# Designing a minibinder for aminoglycoside N(6')-acetyltransferase type 1

The starting design was a 94-residue minibinder directed at aminoglycoside N(6')-acetyltransferase type 1 from Clostridia. All structures and binding outcomes here were predicted in silico, not measured.

Target: MKGEFESLLSGNDAAVFLYRKNGEAVGFAQCQLRHDYVEGTETNPVGYLEGIYVKPGERRKGIARSLLLACEGWARDRGCTEFASDCELTNMESQEFHRSVGFREANRIVAYVRKL

Starting binder: RPRLSAAEIVLRLAREIVREMRKVRDPDDDDRGAEDGGEIEEFPIADAAERRLARIALAVVELLISDRDGYIAASPEVRARLREYRDALLEILR

Co-folded model of the target and the binder:
Amino acid sequence: MKGEFESLLSGNDAAVFLYRKNGEAVGFAQCQLRHDYVEGTETNPVGYLEGIYVKPGERRKGIARSLLLACEGWARDRGCTEFASDCELTNMESQEFHRSVGFREANRIVAYVRKL
Amino acid sequence: RPRLSAAEIVLRLAREIVREMRKVRDPDDDDRGAEDGGEIEEFPIADAAERRLARIALAVVELLISDRDGYIAASPEVRARLREYRDALLEILR
Repeated sequence: MKGEFESLLSGNDAAVFLYRKNGEAVGFAQCQLRHDYVEGTETNPVGYLEGIYVKPGERRKGIARSLLLACEGWARDRGCTEFASDCELTNMESQEFHRSVGFREANRIVAYVRKL
Repeated sequence: RPRLSAAEIVLRLAREIVREMRKVRDPDDDDRGAEDGGEIEEFPIADAAERRLARIALAVVELLISDRDGYIAASPEVRARLREYRDALLEILR
């Protein structure tokens, strides 16, 4: 557990962006470099949006897009030419968000598991 | 209960908490044009001293806890986890 996080810390592979208005945090994004296979990409590493949140009262004001642009710049500065993300197939709002900010759907995945 | 570092909390926020929030992202955000009065601060996780990362993580946790009407506020398990993270971060900052 701690070893994985310590590796990320020493590898310079992650960043958090915090959006503040009048000193108050109203949104954030977290991004990482992903060095493993990422669906739909052709390069390695790729920038990856791991999480993004904007306070409900601050939405629809371009804050999420500004945070995403910062994450993309961060990845670009590290040599990435691709930036990726994912969401649940049943989450239509997240799918619309991704399309509205310029992502292209790369694939859909149905995962199966059985207990042994 | 194992002690969590600030870096572990930040990564768990992305994996466990914010992943759930993807369902509540505002799909129209890019159509609003430029916002006013806001500033974005970058916090590289790998460069941060433990206390600096803890302050950033605490701001995120407190932001998420204050969301009484959002998706996160509706999950008792997520709220309990956020309070656990807040308490751990406050101890680091003591």

The binder's first helix lay across target Phe5, Leu8 and Phe28, and a long loop reached toward target Arg60 and Phe97. A binder strand paired with the target's strand at Val16, Leu18 and Arg20, while the second helix met target Phe28 and Tyr53. Each round mutated the baseline, the best binder so far.

## Round 1: Asp26Leu, Arg32Glu, Asp36Tyr

Asp26 touched target Arg59 and hydrogen-bonded to the Arg60 backbone. Arg32 had no steady partner, and Asp36 grazed target Tyr19 and Lys21.

The variant matched the baseline in silico and was not kept. Leu26 moved to target Phe97, perhaps trading a polar contact for a comparable hydrophobic one. The other two made little or no contact.

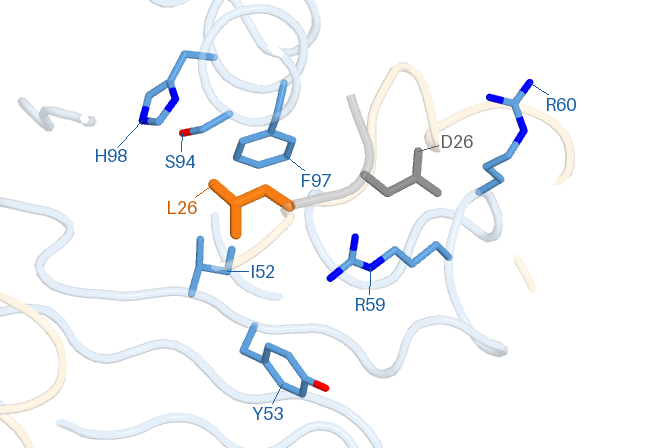
Asp26Leu near target Arg59, Arg60 and Phe97, with the old side chain gray, the new one orange and target residues blue. Dashes in these pictures mark polar contacts in a single prediction; the text goes by what most predictions agree on, which may be fewer bonds.

## Round 2: Arg25Glu, Ala34Pro

Arg25 rested against target Ile52 and Phe97, while Ala34 had no stable contact.

This pair outperformed the start in silico and became the baseline. Glu25 kept both neighbors and added target Ser94, and Pro34 reached target Tyr19. Either could have helped, with proline possibly also stiffening the loop.

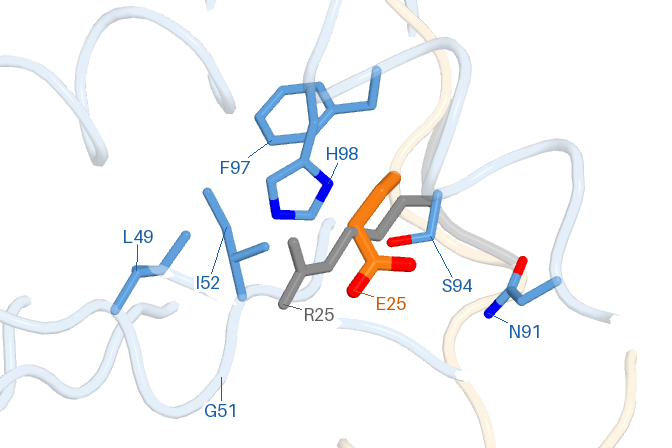
Arg25Glu beside target Ile52, Ser94 and Phe97.

## Round 3: Leu11Ala, Arg22Thr, Asp31Trp

Leu11 covered target Phe5 and Leu8, Arg22 hydrogen-bonded through its backbone to target Asn91, and Asp31 was unengaged.

In silico, the variant underperformed. Ala11 lost target Leu8, and Thr22 exchanged Asn91 for Gly51. Trp31 found the target helix around Arg65 and Leu69, but apparently could not offset the losses.

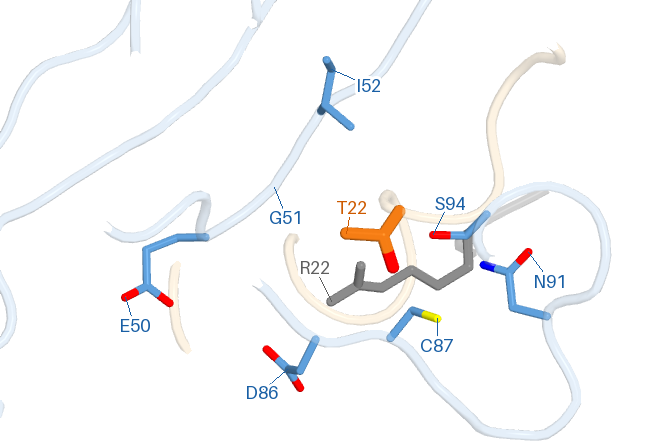
Arg22Thr near target Gly51 and Asn91.

## Round 4: Glu41Asp, Phe43Met

Both strand residues made backbone bonds to the target. Glu41 also formed a salt bridge with target Arg20, and Phe43 leaned on target Leu18.

The pair underperformed by a wide margin in silico. The backbone bonds and salt bridge survived, while Met43 shifted to target Val16. These contacts hardly explain the drop, although aspartate's poor fit to strands may have contributed.

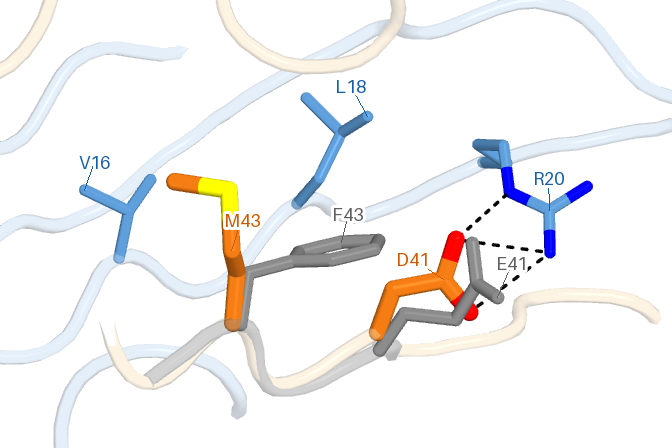
Glu41Asp and Phe43Met alongside target Val16, Leu18 and Arg20.

## Round 5: Val10Ala, Val24Ala

Val10 touched target Val16, and Val24 touched target Tyr53.

The variant badly underperformed in silico and could not be placed reliably on the target. Trimming either valine may have removed needed hydrophobic contact.

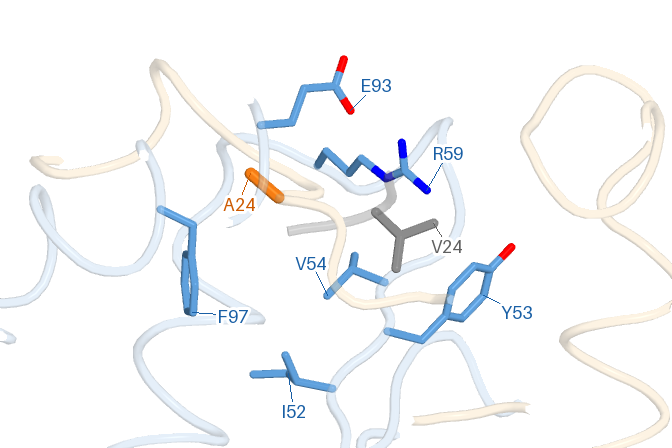
Val24Ala laid onto the earlier design's pose, near target Tyr53.

## Round 6: Glu25Arg, Ser66Asp

Glu25 sat among target Ile52, Ser94 and Phe97, while Ser66 brushed target Lys55.

These mutations underperformed in silico. Arg25 only grazed target Glu93, and Asp66 gained no salt bridge. This fit a preference for glutamate at 25, though the second mutation clouded the comparison.

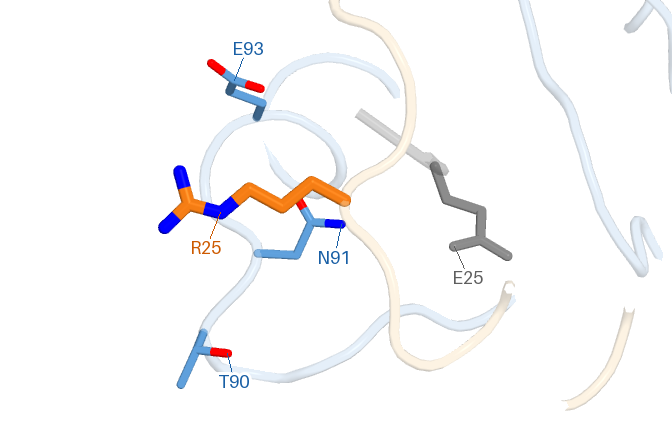
Glu25Arg near target Asn91 and Glu93, with the old binder laid onto the new pose.

## Round 7: Val24Pro, Pro27Ala, Val60Ser

Val24 contacted target Tyr53, Pro27 target Glu96 and Phe97, and Val60 target Phe28.

The baseline held, as the variant underperformed in silico. Ser60 stayed against target Phe28, but Pro24 and Ala27 made only glancing contacts. Moving the proline may have reshaped the loop unfavorably.

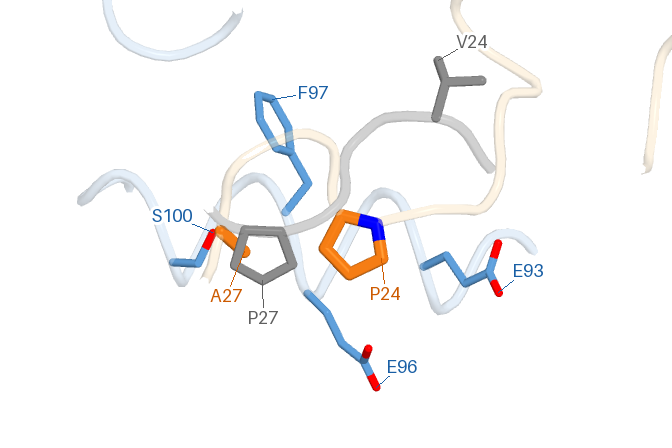
Val24Pro and Pro27Ala near target Phe97 and Ser100, with the old binder laid onto the new pose.

## Round 8: Asp26Glu, Ala46His, Leu63Phe

Asp26 touched target Arg59, and Ala46 target Gly11. Leu63 nestled among target Ala25, Val26, Gly27, Tyr53 and Lys55.

The trio heavily underperformed in silico, leaving no dependable binding arrangement. Phenylalanine may have been too bulky for the leucine's site, though all three side chains grew.

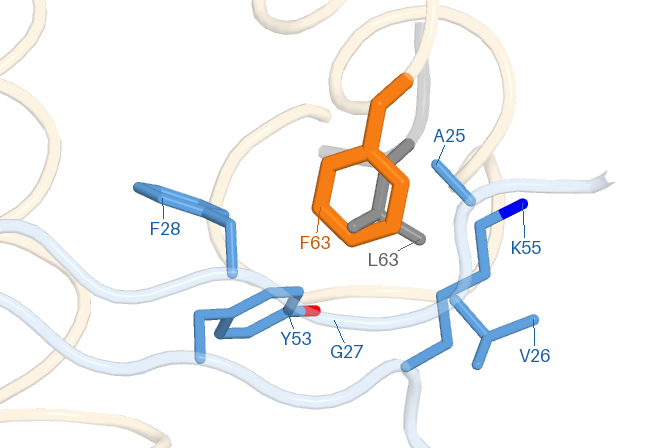
Leu63Phe beside target Val26, Gly27, Tyr53 and Lys55.

## Round 9: Arg22Pro, Gly38Phe, Phe43Val

Arg22 engaged target Asn91, Gly38 skimmed target Tyr19 through Lys21, and Phe43 lay against target Leu18.

The combination outperformed the baseline in silico and replaced it. Phe38 settled against target Tyr19, and Val43 against target Val16 with its backbone pairing intact. Pro22 made only faint contact, but binder Met21 now hydrogen-bonded to target Asn91. Aromatic contact and valine's preference for strands were plausible contributors.

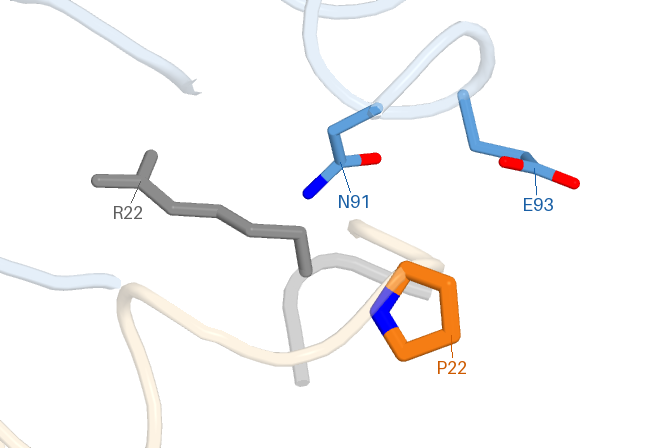
Arg22Pro near target Asn91 and Glu93, with the old binder laid onto the new pose.

## Round 10: Val24Pro, Glu41Arg

Val24 now only brushed target Ile52 and Phe97. Glu41 still formed its salt bridge with target Arg20.

Together the mutations underperformed in silico. Pro24 remained peripheral, and Arg41 kept the backbone pairing but lost the bridge. Placing a positive charge beside the target's arginine probably hurt.

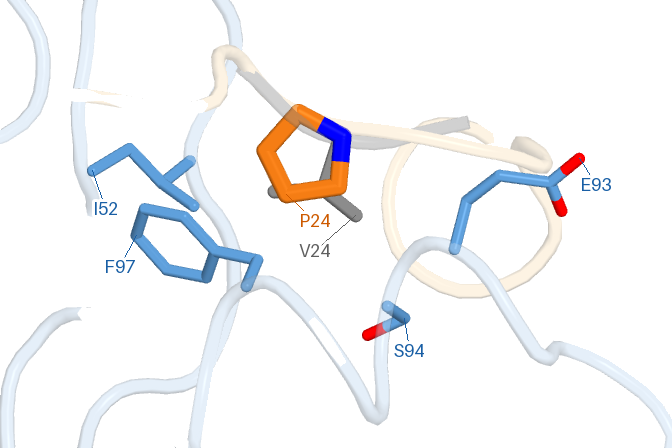
Val24Pro near target Ile52, Glu93 and Phe97.

## Round 11: Met21Leu, Ile40Phe, Asp69Ile

Met21 contacted target Tyr53 and Asn91. Ile40 sat among target Phe17, Tyr19, Ser66 and Ala70, and Asp69 paired with target Arg59.

In silico, this set underperformed. Leu21 kept its partners, Phe40 exchanged target Ser66 for Leu67, and Ile69 lost contact. The missing salt bridge or crowding at 40 could have been responsible.

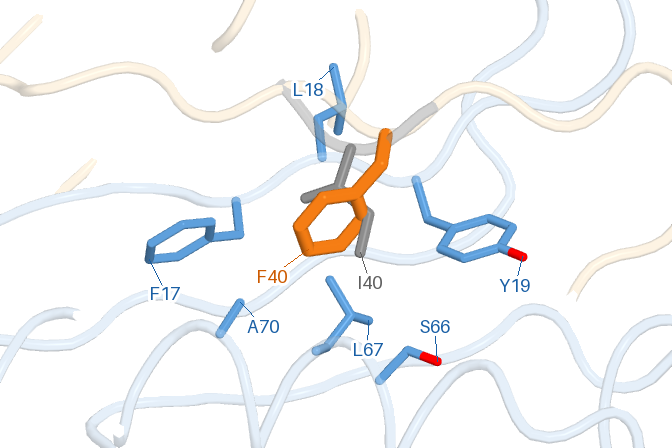
Ile40Phe among target Phe17, Tyr19, Leu67 and Ala70.

## Round 12: Glu39Lys, Ala59Leu, Asp69Glu

Glu39 paired by its backbone with target Arg20, Ala59 grazed target Leu18 and Ala25, and Asp69 formed a salt bridge with target Arg59.

The result underperformed the baseline in silico. Lys39 kept its backbone bond, Leu59 gained no firm contact, and Glu69 lost the bridge despite its unchanged charge. That loss, or lysine's proximity to target Arg20, may have mattered.

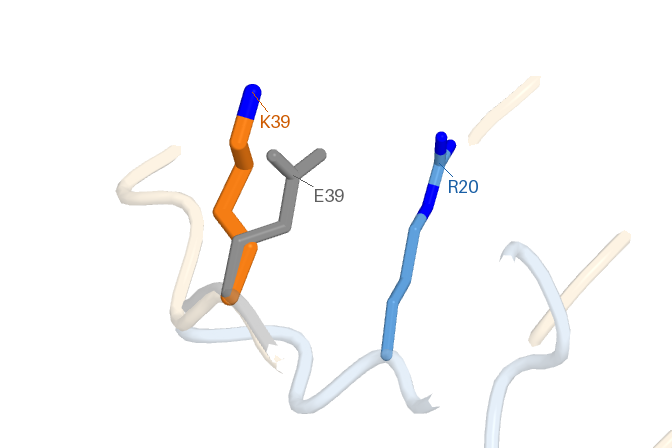
Glu39Lys beside target Arg20.

## Round 13: Pro27Phe, Ile40Phe, Asp67Ile

Pro27 lightly touched the target around Phe97, and Ile40 lay between the target's strand and helix. Asp67 hydrogen-bonded to target Tyr53 and touched Pro56.

The variant fell far behind, underperforming in silico. Phe27 made little contact, Phe40 lost target Phe17 and Tyr19, and Ile67 could not supply the hydrogen bond. Weakening two sites at once likely contributed.

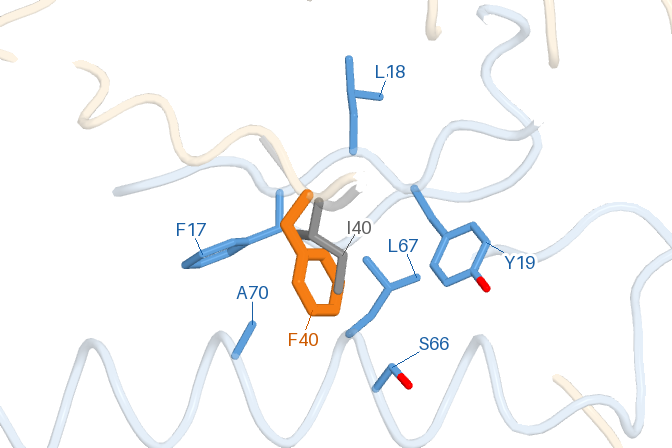
Ile40Phe near target Phe17, Tyr19, Ser66 and Ala70.

## Round 14: Val24Ile, Asp26Gln, Leu63Tyr

Val24 was at the interface's fringe, and Asp26 formed a salt bridge with target Arg60. Leu63 fitted against target Val26, Gly27, Tyr53 and Lys55.

These mutations sharply underperformed in silico, and the binder's placement became uncertain. Another ring at 63 suggested crowding, although removing the charge at 26 could also have hurt.

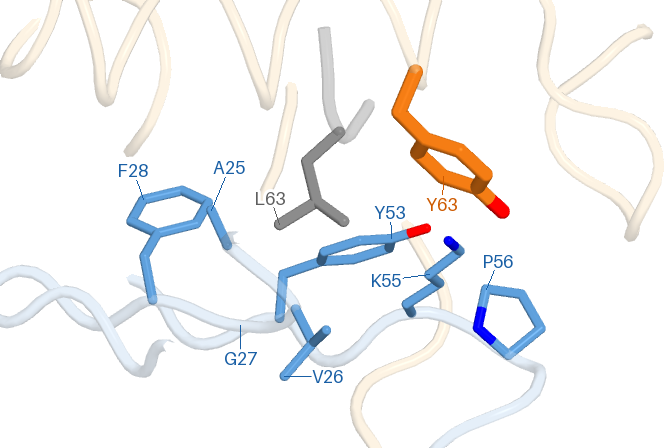
Leu63Tyr laid onto the earlier design's pose, near target Gly27, Tyr53 and Lys55.

## Round 15: Lys23Gly, Val24Ala, Ile45Val

Lys23 grazed target Asn91 and Glu93, and Val24 target Ile52 and Phe97. Ile45 touched target Ala14 and Ala15, sharing a backbone bond with Ala14.

Performance in silico was essentially unchanged, so the baseline stayed. Val45 preserved those contacts, while the backbones of Gly23 and Ala24 bonded to target Arg59. The tolerance of Ala24 cast suspicion on Val10Ala in round 5, though the baseline had since changed.

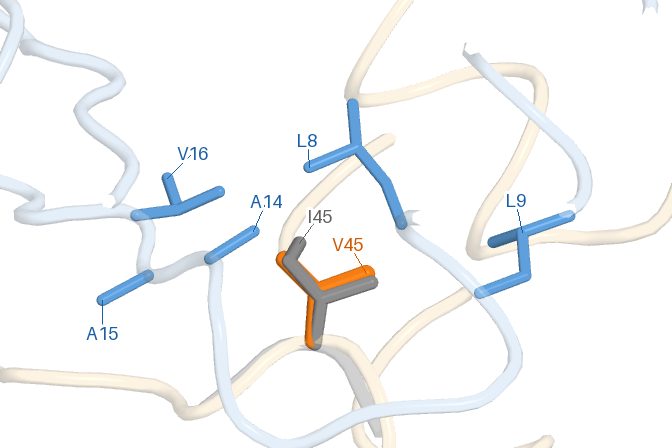
Ile45Val beside target Ala14 and Ala15.

## Round 16: Glu8Asp, Val60Thr, Leu63Arg

Glu8 touched target Phe5, Val60 touched target Phe28, and Leu63 occupied its site by target Gly27 and Tyr53.

No reliable complex emerged, and the variant greatly underperformed in silico. Putting a long cation into the leucine's snug site, beside target Lys55, was a likely cause.

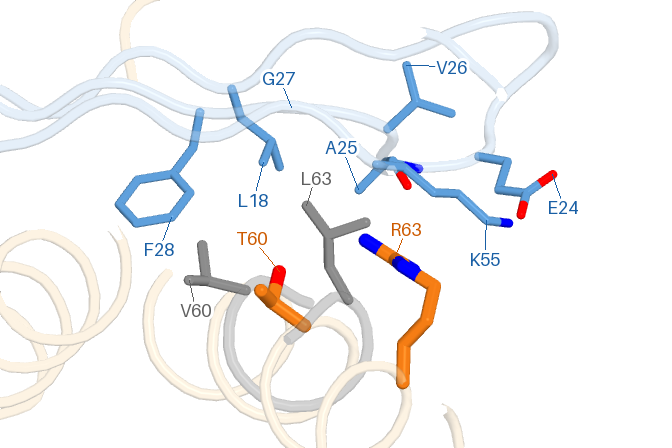
Leu63Arg and Val60Thr laid onto the earlier design's pose, near target Phe28 and Lys55.

## Round 17: Glu42Lys, Leu63Lys, Ser66Phe

Glu42 lay against target Phe17. Leu63 contacted target Tyr53 and Lys55, among others, and Ser66 brushed that same lysine.

In silico, the set underperformed severely, with no trustworthy placement. Every replacement of Leu63 had now shared this result, suggesting a need for leucine's shape and hydrophobicity, although none was tested alone.

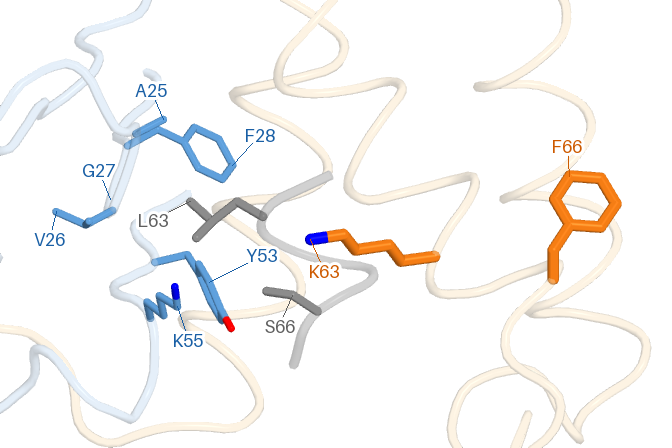
Leu63Lys and Ser66Phe laid onto the earlier design's pose, near target Tyr53 and Lys55.

## Round 18: Val10Thr, Pro44Asp, Val60Ser

Val10 touched target Val16, Pro44 skimmed target Ala14 and Ala15, and Val60 met target Phe28.

This variant outperformed the baseline in silico and was adopted. Thr10, shaped like valine, kept its contact and added a backbone hydrogen bond to target Gln30. Asp44 hydrogen-bonded to target Trp74 and formed a salt bridge with Arg78, while Ser60 stayed against target Phe28. The new polar bonds probably helped, though no mutation was isolated.

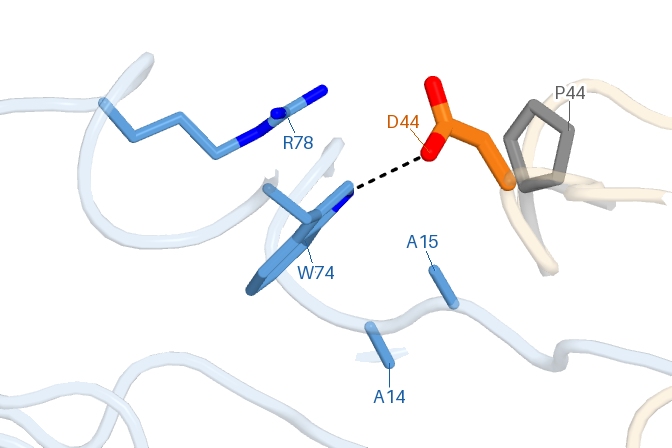
Pro44Asp near target Trp74 and Arg78.

## The final design

The round 18 binder was the best overall, far outperforming the start in silico with a confidently predicted interface. It carried Val10Thr, Arg22Pro, Arg25Glu, Ala34Pro, Gly38Phe, Phe43Val, Pro44Asp and Val60Ser.

Final binder: RPRLSAAEITLRLAREIVREMPKVEDPDDDDRGPEDGFEIEEVDIADAAERRLARIALASVELLISDRDGYIAASPEVRARLREYRDALLEILR

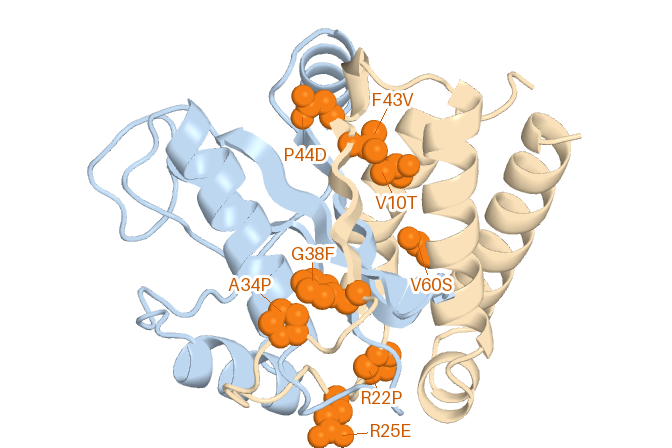
The final complex, with the target pale blue, the binder pale orange and side chains that differ from the start as orange spheres.

## What this target wants from a binder

The predictions favored a binder strand paired along target Val16 to Arg20, with Phe38 against target Tyr19, Ile40 beside target Phe17, and Val43 against the target strand. Acidic Glu41 and Asp44 suited target Arg20 and Arg78.

On the helices, they favored valine or threonine at 10, Leu11 over target Phe5 and Leu8, and above all Leu63 by target Gly27 and Tyr53, supported by a hydrogen bond from nearby Asp67. The long loop was more forgiving, though glutamate appeared preferable to arginine at 25.

Because mutations came in groups, the cautions remain inferences. The predictions argued against aromatic or positive residues at 63, phenylalanine at 40, arginine or aspartate at 41, alanine at 10 or 11, proline at 24, and replacing Asp67 or Asp69.